# Shaping a minibinder against a Bradyrhizobium tail assembly chaperone

A surface that mixes oily and charged groups poses an awkward chemical problem: a binder must cover the nonpolar parts without stranding a charge away from water or pressing like charges together. The tail assembly chaperone from Bradyrhizobium offers such a site, largely helical, with methionines and aromatic rings among arginines and acids.

The target sequence, which may be one domain of the protein: MTETPKKKLKLSSMKVDLDKEREGSWEPALDIDPDISWFVRSTNYGPFKTARDAVQIRLSRKHGNNVPDDVLAEEYGKLAVQHLLLGWEGLAEDDEITDIPYSPEKARDILTDPAYRLIRGSIYMAASRVGIGEAEFVGAGAKN

The starting binder, 63 residues long: MSNFKMTLEDFKELDEKKSKKEVEEFVKELAKKNGISEAPAKVFVRNLLADPDLLKLLEDNFR

Computed backbone of the complex, before any changes:
Amino acid sequence: MTETPKKKLKLSSMKVDLDKEREGSWEPALDIDPDISWFVRSTNYGPFKTARDAVQIRLSRKHGNNVPDDVLAEEYGKLAVQHLLLGWEGLAEDDEITDIPYSPEKARDILTDPAYRLIRGSIYMAASRVGIGEAEFVGAGAKN
Amino acid sequence: MSNFKMTLEDFKELDEKKSKKEVEEFVKELAKKNGISEAPAKVFVRNLLADPDLLKLLEDNFR
């Protein structure tokens, strides 16, 4: 048996950042374009979890396991706007140049539209990562 | 470079894992893909597995 010490689990590496969970964190939109960023609270944020649980009970009662796409968009889009999504950067108009600024009204229009389910999904994926160990910022000369 | 690169296929694979060993292997591969240590990958995966309503929500919003 070799005597090379194995690395042990650092307790602090299991720690989540509760301030980021509650107040939000910038997260890249990895599912669509990493140059887009969402400013989102965590899906562990208490008010979101409470509202989500109520919605999921209601939808399960009415639709079972097959919730229609327009209902998903309406309900989960509203939840995200109400509790999770606080800002974005990098969204552009059809000219690919003009920024679309964040507003709660614009966010609601996009996230409750079933045609934009990939945007809504990207936001929820970003929110699921908040507060959990961040990837290292890559500066000049960074190594693995 | 800054966050997890988990894809829809990764969510489907996670949902199929039944054993502790299978989940541990998934965590190792996820950490490797993202260039991060295993600890934050493990926290992420365990958060998803501990909250099946969240996992279902994510799957529903990617279909």
């Amino acid at each position: 048996m070799t005597e090379t010490p194995k690395k042990k689990l650092k307790l602090s590496s299991m720690k989540v950042d509760l301030d980021k969970e509650r107040e939000g964190s910038w997260e890249p939109a990895l599912d669509i374009d990493p140059d887009i960023s969402w400013f989102v609270r965590s899906t562990n944020y208490g008010p979101f979890k409470t509202a989500r649980d109520a919605v999921q009970i209601r939808l399960s009662r009415k639709h079972g396991n097959n919730v229609p796409d327009d209902v998903l968009a309406e309900e989960y889009g509203k939840l995200a706007v109400q509790h999770l999504l606080l800002g974005w950067e990098g969204l552009a108009e059809d000219d690919e140049i003009t920024d679309i600024p964040y507003s709660p009204e614009k966010a609601r229009d996009i996230l409750t539209d079933p045609a934009y389910r990939l945007i809504r999904g990207s936001i929820y994926m970003a929110a699921s990562r908040v507060g959990i160990g961040e990837a290292e910022f890559v500066g000049a000369g960074a190594k693995n | 470079m800054s966050n997890f690169k988990m894809t829809l296929e990764d969510f489907k694979e996670l949902d199929e894992k039944k054993s502790k060993k299978e989940v541990e292997e998934f965590v190792k591969e996820l950490a490797k893909k993202n260039g991060i240590s295993e600890a934050p990958a493990k926290v992420f995966v365990r958060n998803l597995l501990a909250d099946p309503d969240l996992l279902k929500l994510l799957e529903d919003n990617f279909r």

All structures and outcomes here are computed predictions, and none comes from a binding experiment. Each design is made from, and compared with, the best so far, called the incumbent.

## F4W + L57G

Together, F4W + L57G are predicted to be deleterious. Binder Leu57, in helix 4, nestles against target Phe48, Arg52, Tyr76 and Tyr124, whereas binder Phe4 only grazes the target. The variant cannot be placed with confidence. Glycine removes a well-packed side chain and tends to loosen helices, making it the likelier culprit, though the changes are not separated.

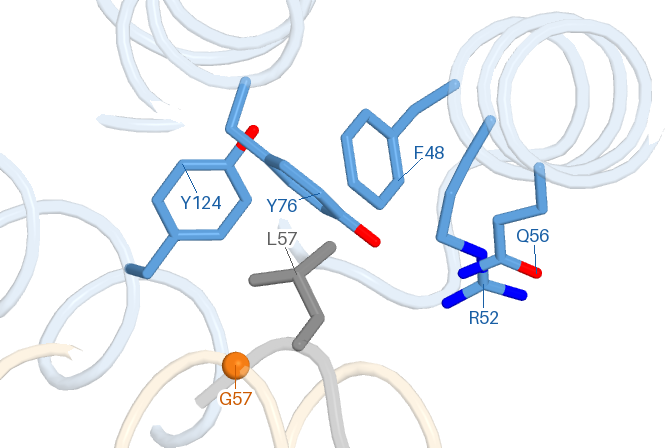
L57G beside target Phe48, Arg52, Tyr76 and Tyr124, with the old side chain gray, the new orange and target residues blue. In every panel, a dashed line is a polar contact in that particular model; the discussion ignores those that don't recur across predictions.

## N61F

Predicted affinity decreases with N61F. Binder Asn61, also in helix 4, lies against target Arg120 and hydrogen-bonds to it. Phenylalanine gives no reliable binding arrangement; its rigid ring cannot make that bond and may be too bulky here.

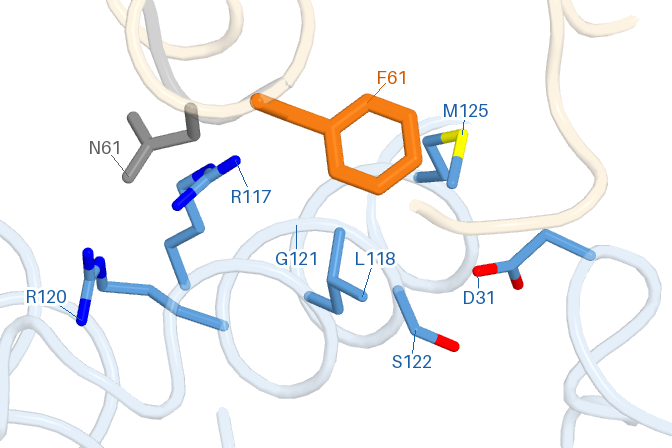
N61F among target Arg117, Arg120, Gly121 and Met125.

## P40G

P40G is predicted to be neutral. Binder Pro40, in helix 3, has no persistent target contact to lose. The glycine variant's placement is uncertain, however, so this is weak evidence of tolerance.

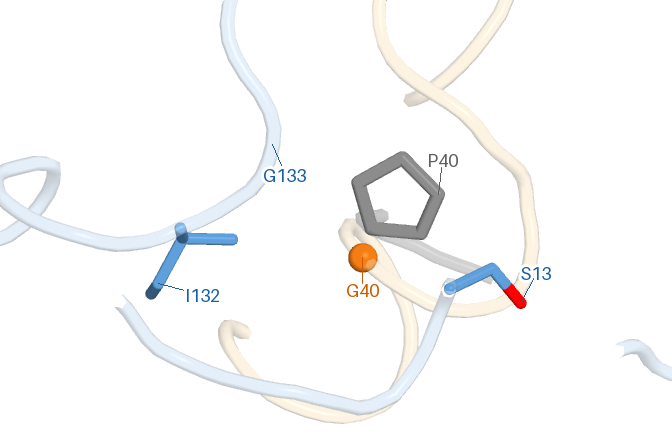
P40G, laid onto the earlier pose, near target Ser13, Ile132 and Gly133.

## M6F + N61L

With M6F + N61L, predicted affinity holds about level, and the starting design remains the incumbent. Binder Leu61 trades the hydrogen bond for packing against target Tyr76, Arg120 and Tyr124, while either residue at binder position 6 merely brushes target Met125. The binder shifts, and its Leu58 leaves target Tyr124. Gains and losses may cancel.

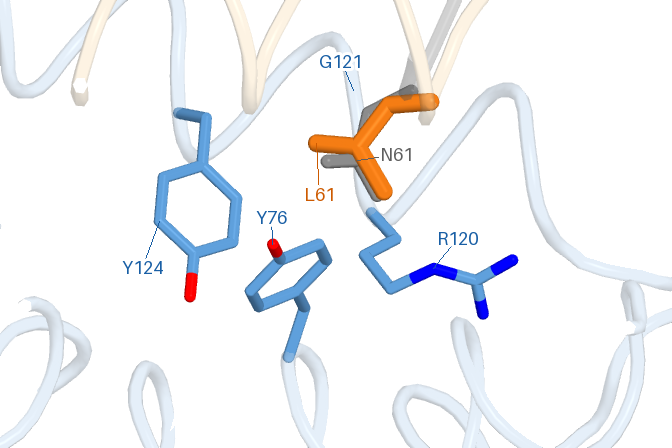
N61L with target Tyr76, Arg120, Gly121 and Tyr124.

## A39E + D53N

Predicted affinity increases with A39E + D53N, and both changes are carried forward. Binder Asp53, in helix 4, sits close to the target's own Asp53, pairing two negative charges. Asparagine keeps a similar shape, drops the charge and can donate a hydrogen bond. It bonds to target Asp53, rests against target Arg52 and makes a backbone hydrogen bond with target Gln56.

Nearby, binder Asp60 and Asn61 gain hydrogen bonds to target Tyr76 and the backbone of target Arg117, respectively. Binder Glu39 only skims target Ala135 and Phe137. Relieved repulsion is thus a plausible explanation, although neither change is tested alone.

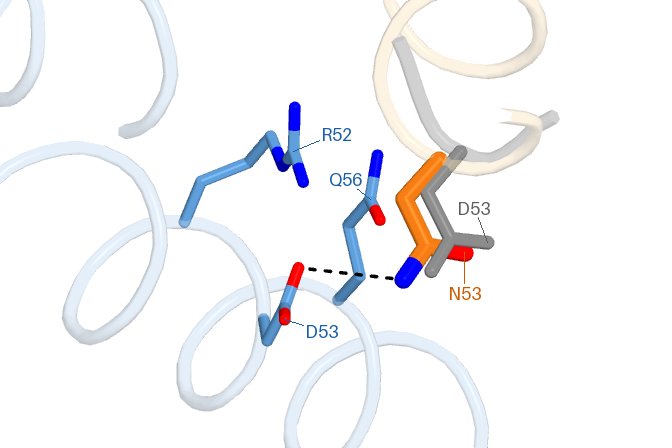
D53N facing target Arg52, Asp53 and Gln56.

## F4D

F4D is predicted to be beneficial, giving a new incumbent. In the binder's N-terminal loop, Phe4 has only a glancing contact with target Leu30, and Asp4 has no lasting partner. Elsewhere, binder Met6 replaces binder Phe11 against target Met125, and binder Glu39 meets target Glu134 despite their like charges. These contacts do not clearly explain the gain.

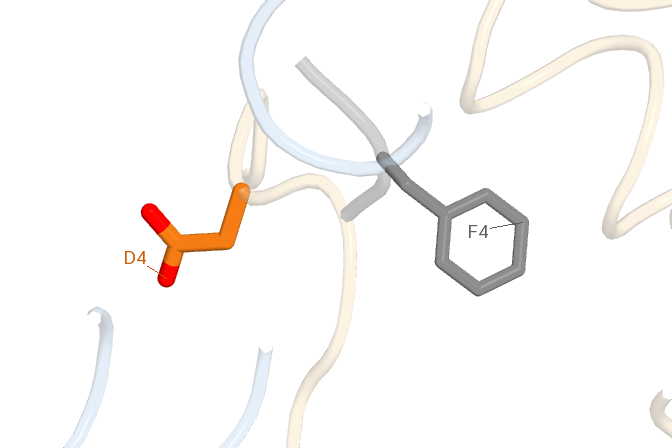
F4D, with the old binder laid onto the new pose and no target residue close enough to draw.

## D4F + M6F

D4F + M6F brings a large increase in predicted affinity and becomes the incumbent. The binder repositions, and its restored Phe4 packs against target Arg129, Ile132 and Phe137. Binder Phe6 keeps methionine's contact with target Met125 and adds target Arg129, to which both phenylalanines make backbone hydrogen bonds. Flat rings suit this patch because they can cover both nonpolar groups and arginine's long side chain.

The neighboring loop engages too: binder Ser2 pairs backbone to backbone with target Trp26, while binder Asn3 and Lys5 reach target Phe137 and Leu30, respectively. Relative to the A39E + D53N design, the only difference is M6F. Phe6 therefore helps in this setting, although it shows no net benefit in the earlier pairing with N61L.

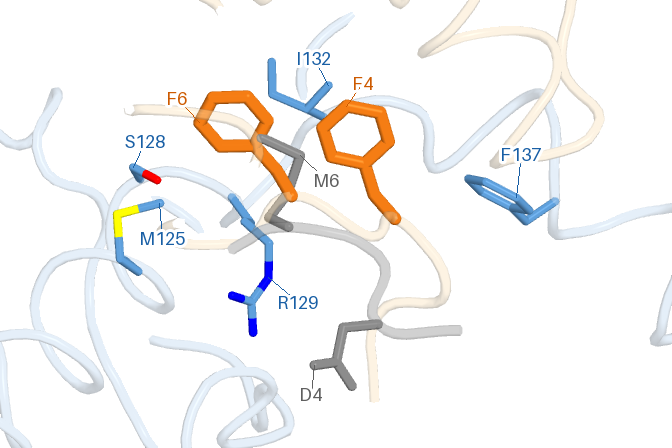
D4F + M6F by target Met125, Arg129, Ile132 and Phe137, with the old binder laid onto the new pose.

## E39Y

E39Y is predicted to be strongly deleterious. Binder Glu39, in helix 3, rests on target Leu9; tyrosine instead contacts target Gly133 and hydrogen-bonds to its backbone. The binder moves, losing the backbone bonds of its Ser2 and Phe4. The new local bond apparently cannot repay those distant losses.

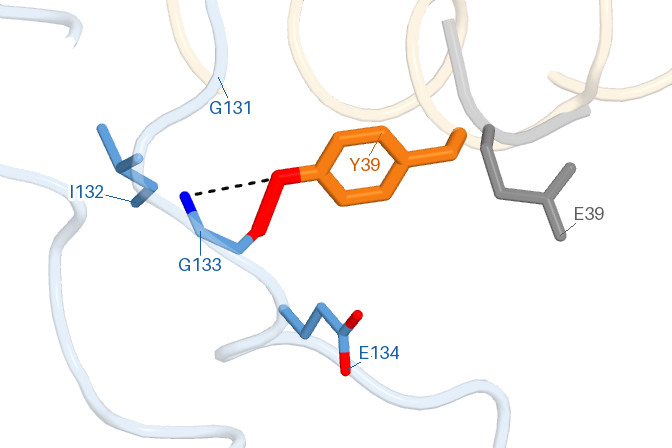
E39Y near target Ile132, Gly133 and Glu134, with the old binder overlaid.

## S37F + K56E

Predicted affinity decreases sharply with S37F + K56E. Before and after, binder loop position 37 only grazes target Glu136, as helix 4 position 56 does target Gln56. A faint contact with target Ser13 disappears, and binder Arg63 loses its hydrogen bond to the backbone of target Val67. So little rearrangement leaves the size of the drop unexplained.

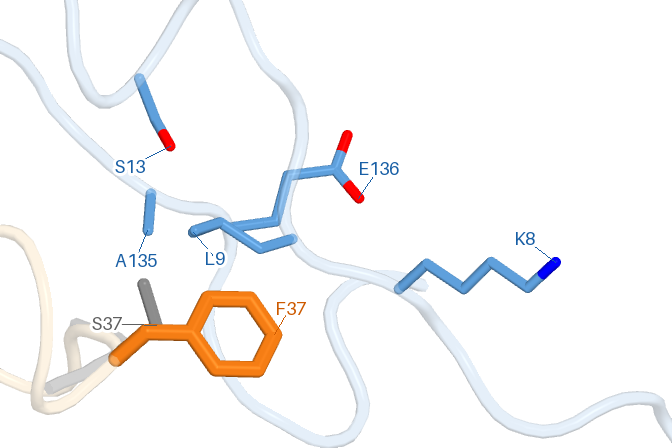
S37F near target Leu9, Ser13 and Glu136.

## L8R + P40V

A large decrease in predicted affinity follows L8R + P40V. Binder Leu8, in helix 1, makes a backbone hydrogen bond to target Asp31 that Arg8 does not keep. Binder Pro40 lies against target Glu136, whereas Val40 just brushes target Leu30. Binder residues 2 to 4 also lose contacts. Either change could be unseating the N-terminal loop.

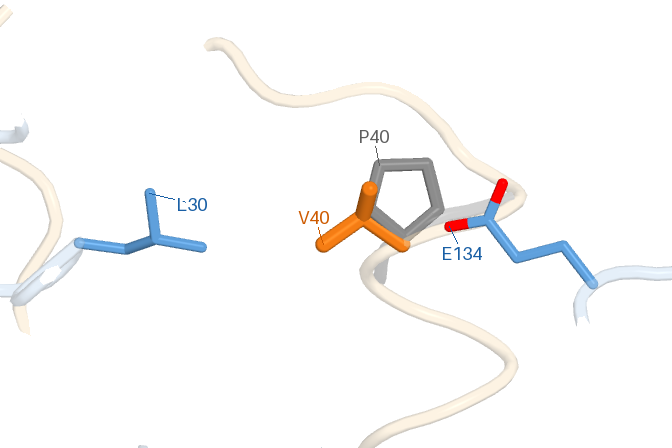
P40V with target Leu30 and Glu134, and the old binder overlaid.

## E9H + R63F

The pair E9H + R63F is predicted to be highly deleterious. Arg63, the binder's last residue, forms a salt bridge with target Asp69 and a hydrogen bond to the backbone of target Val67. Phenylalanine's side chain can supply neither and finds no other partner. Binder position 9 gives up only a faint contact with target Asp31, so losing arginine probably matters more, though binder Asn3 also leaves target Phe137.

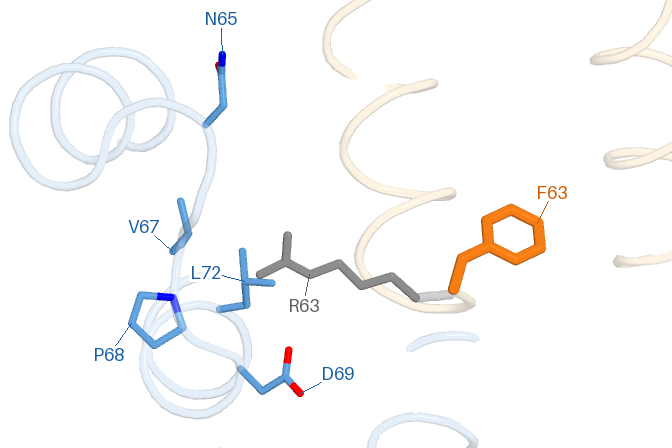
R63F beside target Val67, Asp69 and Leu72.

## N3L + I36Y

For N3L + I36Y, predicted affinity decreases steeply. Binder loop residues Asn3 and Ile36 both lean on target Phe137, the latter also on target Glu136. In the shifted complex, binder Leu3 is disengaged, binder Tyr36 lies on target Leu30, and binder Phe4 releases target Arg129. Larger side chains may disrupt the close fit around target Phe137.

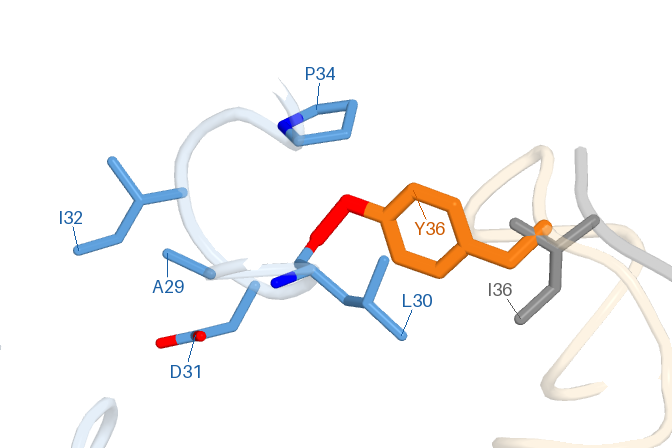
I36Y near target Leu30 and Asp31, with the old binder overlaid.

## T7L + R63M

T7L + R63M greatly decreases predicted affinity. Binder Thr7 contacts target Leu30 and binder Arg63 holds target Val67 and Asp69, but neither replacement keeps a stable contact. The binder shifts and loses the backbone bonds of its Ser2 and Phe4. Methionine, like phenylalanine, lacks arginine's charge, but damage at either end of the chain could account for the result.

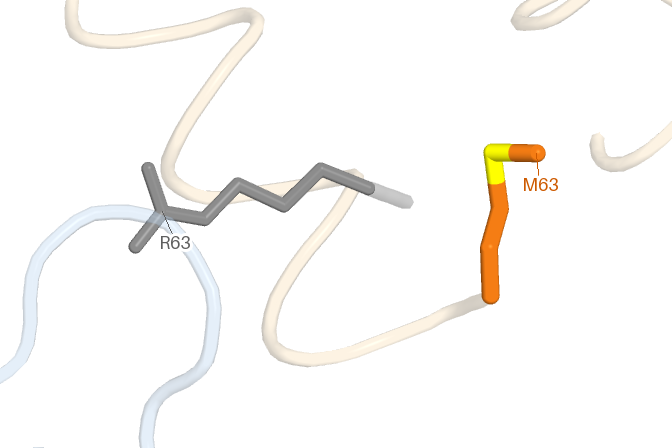
R63M, with the old binder overlaid and no target residue near enough to show.

## F4L + N53D

The prediction for F4L + N53D is strongly deleterious. Binder Leu4 keeps none of the ring's contacts with target Arg129, Ile132 and Phe137. Binder Asp53 loses asparagine's hold on target Arg52, Asp53 and Gln56, and the complex rearranges. A smaller nonpolar surface and renewed charge repulsion may both contribute.

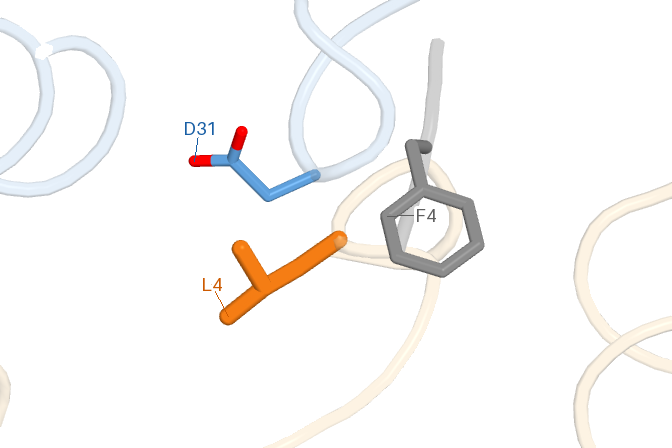
F4L near target Asp31, with the old binder overlaid.

## L54F + N61L

Predicted affinity is essentially unchanged by L54F + N61L, so the incumbent stays. In helix 4, binder Phe54 retains leucine's contact with target Thr43 and adds target Ser128. Binder Leu61 again exchanges a hydrogen bond for packing against target Tyr76, Arg120 and Tyr124, and binder Glu39 gains a salt bridge with target Lys7. Extra contacts need not mean stronger predicted binding.

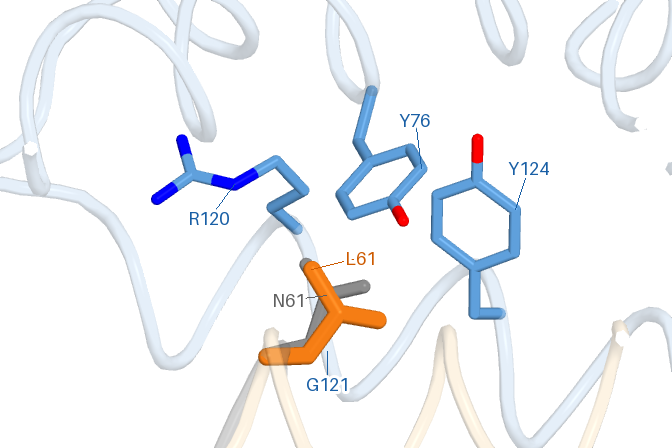
N61L among target Tyr76, Arg120, Gly121 and Tyr124.

## N3K

On its own, N3K causes a large decrease in predicted affinity. Binder Asn3 sits against target Phe137, while Lys3 scarcely reaches target Asp31. The binder shifts, breaking the bonds from its Ser2 and Phe4 to target Trp26 and Arg129. A long, charged side chain seems incompatible with the way this loop lies.

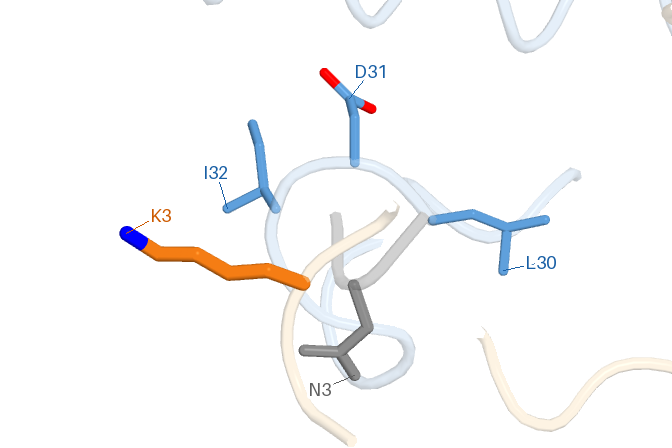
N3K near target Leu30, Asp31 and Ile32, with the old binder overlaid.

## F6E

F6E is predicted to be severely deleterious. Binder Phe6 covers target Met125 and Arg129, whereas Glu6 makes no sustained contact, even though arginine might seem an attractive partner. The binder moves, and its Ser2, Asn3 and Phe4 lose interactions too. This spot appears to reward nonpolar packing over an opposite charge.

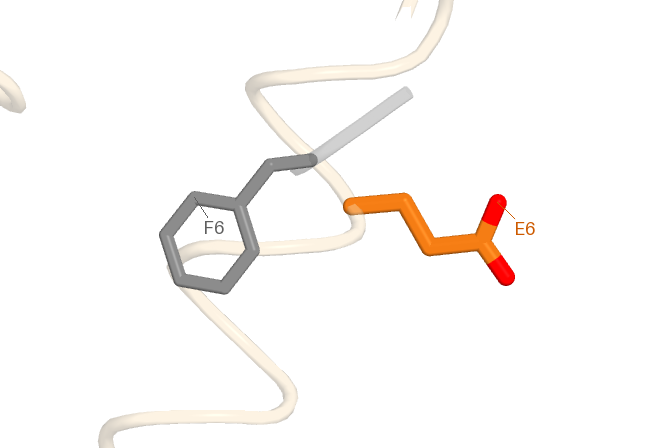
F6E, with the old binder overlaid and no target residue within drawing distance.

## What this target wants from a binder

The best design comes from the D4F + M6F step and differs from the start by M6F + A39E + D53N. Its predicted affinity is far higher, and its interface is modelled with confidence.

Its sequence: MSNFKFTLEDFKELDEKKSKKEVEEFVKELAKKNGISEEPAKVFVRNLLADPNLLKLLEDNFR

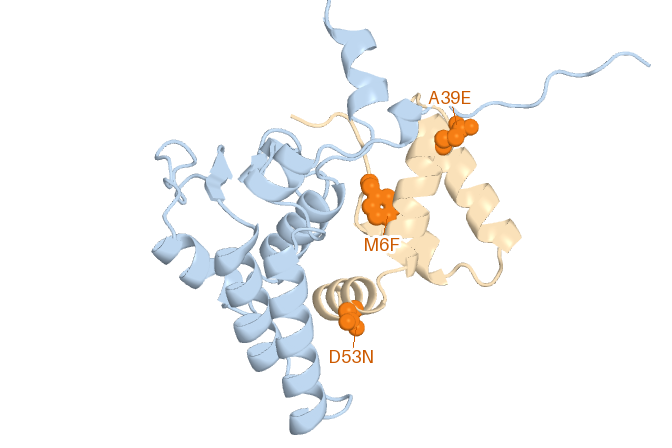
The final complex, with the target pale blue, the binder pale orange and the side chains changed by M6F + A39E + D53N as orange spheres.

The predictions favor an N-terminal loop lying closely along the target. Binder Phe4 and Phe6 supply rings for the patch formed by target Met125, Arg129, Ile132 and Phe137, supported by a compact Asn3 and by backbone hydrogen bonds from binder positions 2, 4, 6 and 8. Binder Ile36, Glu39 and Pro40 are best retained, since designs that change them in this setting also lose N-terminal contacts.

Along helix 4 and the tail, the predictions favor a neutral amide at binder position 53 opposite target Asp53, a nonpolar Leu57 against target Tyr76 and Tyr124, and a positive Arg63 for target Asp69, although these preferences rest on paired changes. Binder position 54 appears to accept leucine or phenylalanine, and position 61 asparagine or leucine.

The predictions argue against giving the binder an acid at position 6 or 53, lysine at 3, glycine at 57, phenylalanine at 61 or a nonpolar residue at 63. They also disfavor changes that win one local contact while pulling the N-terminal loop out of place.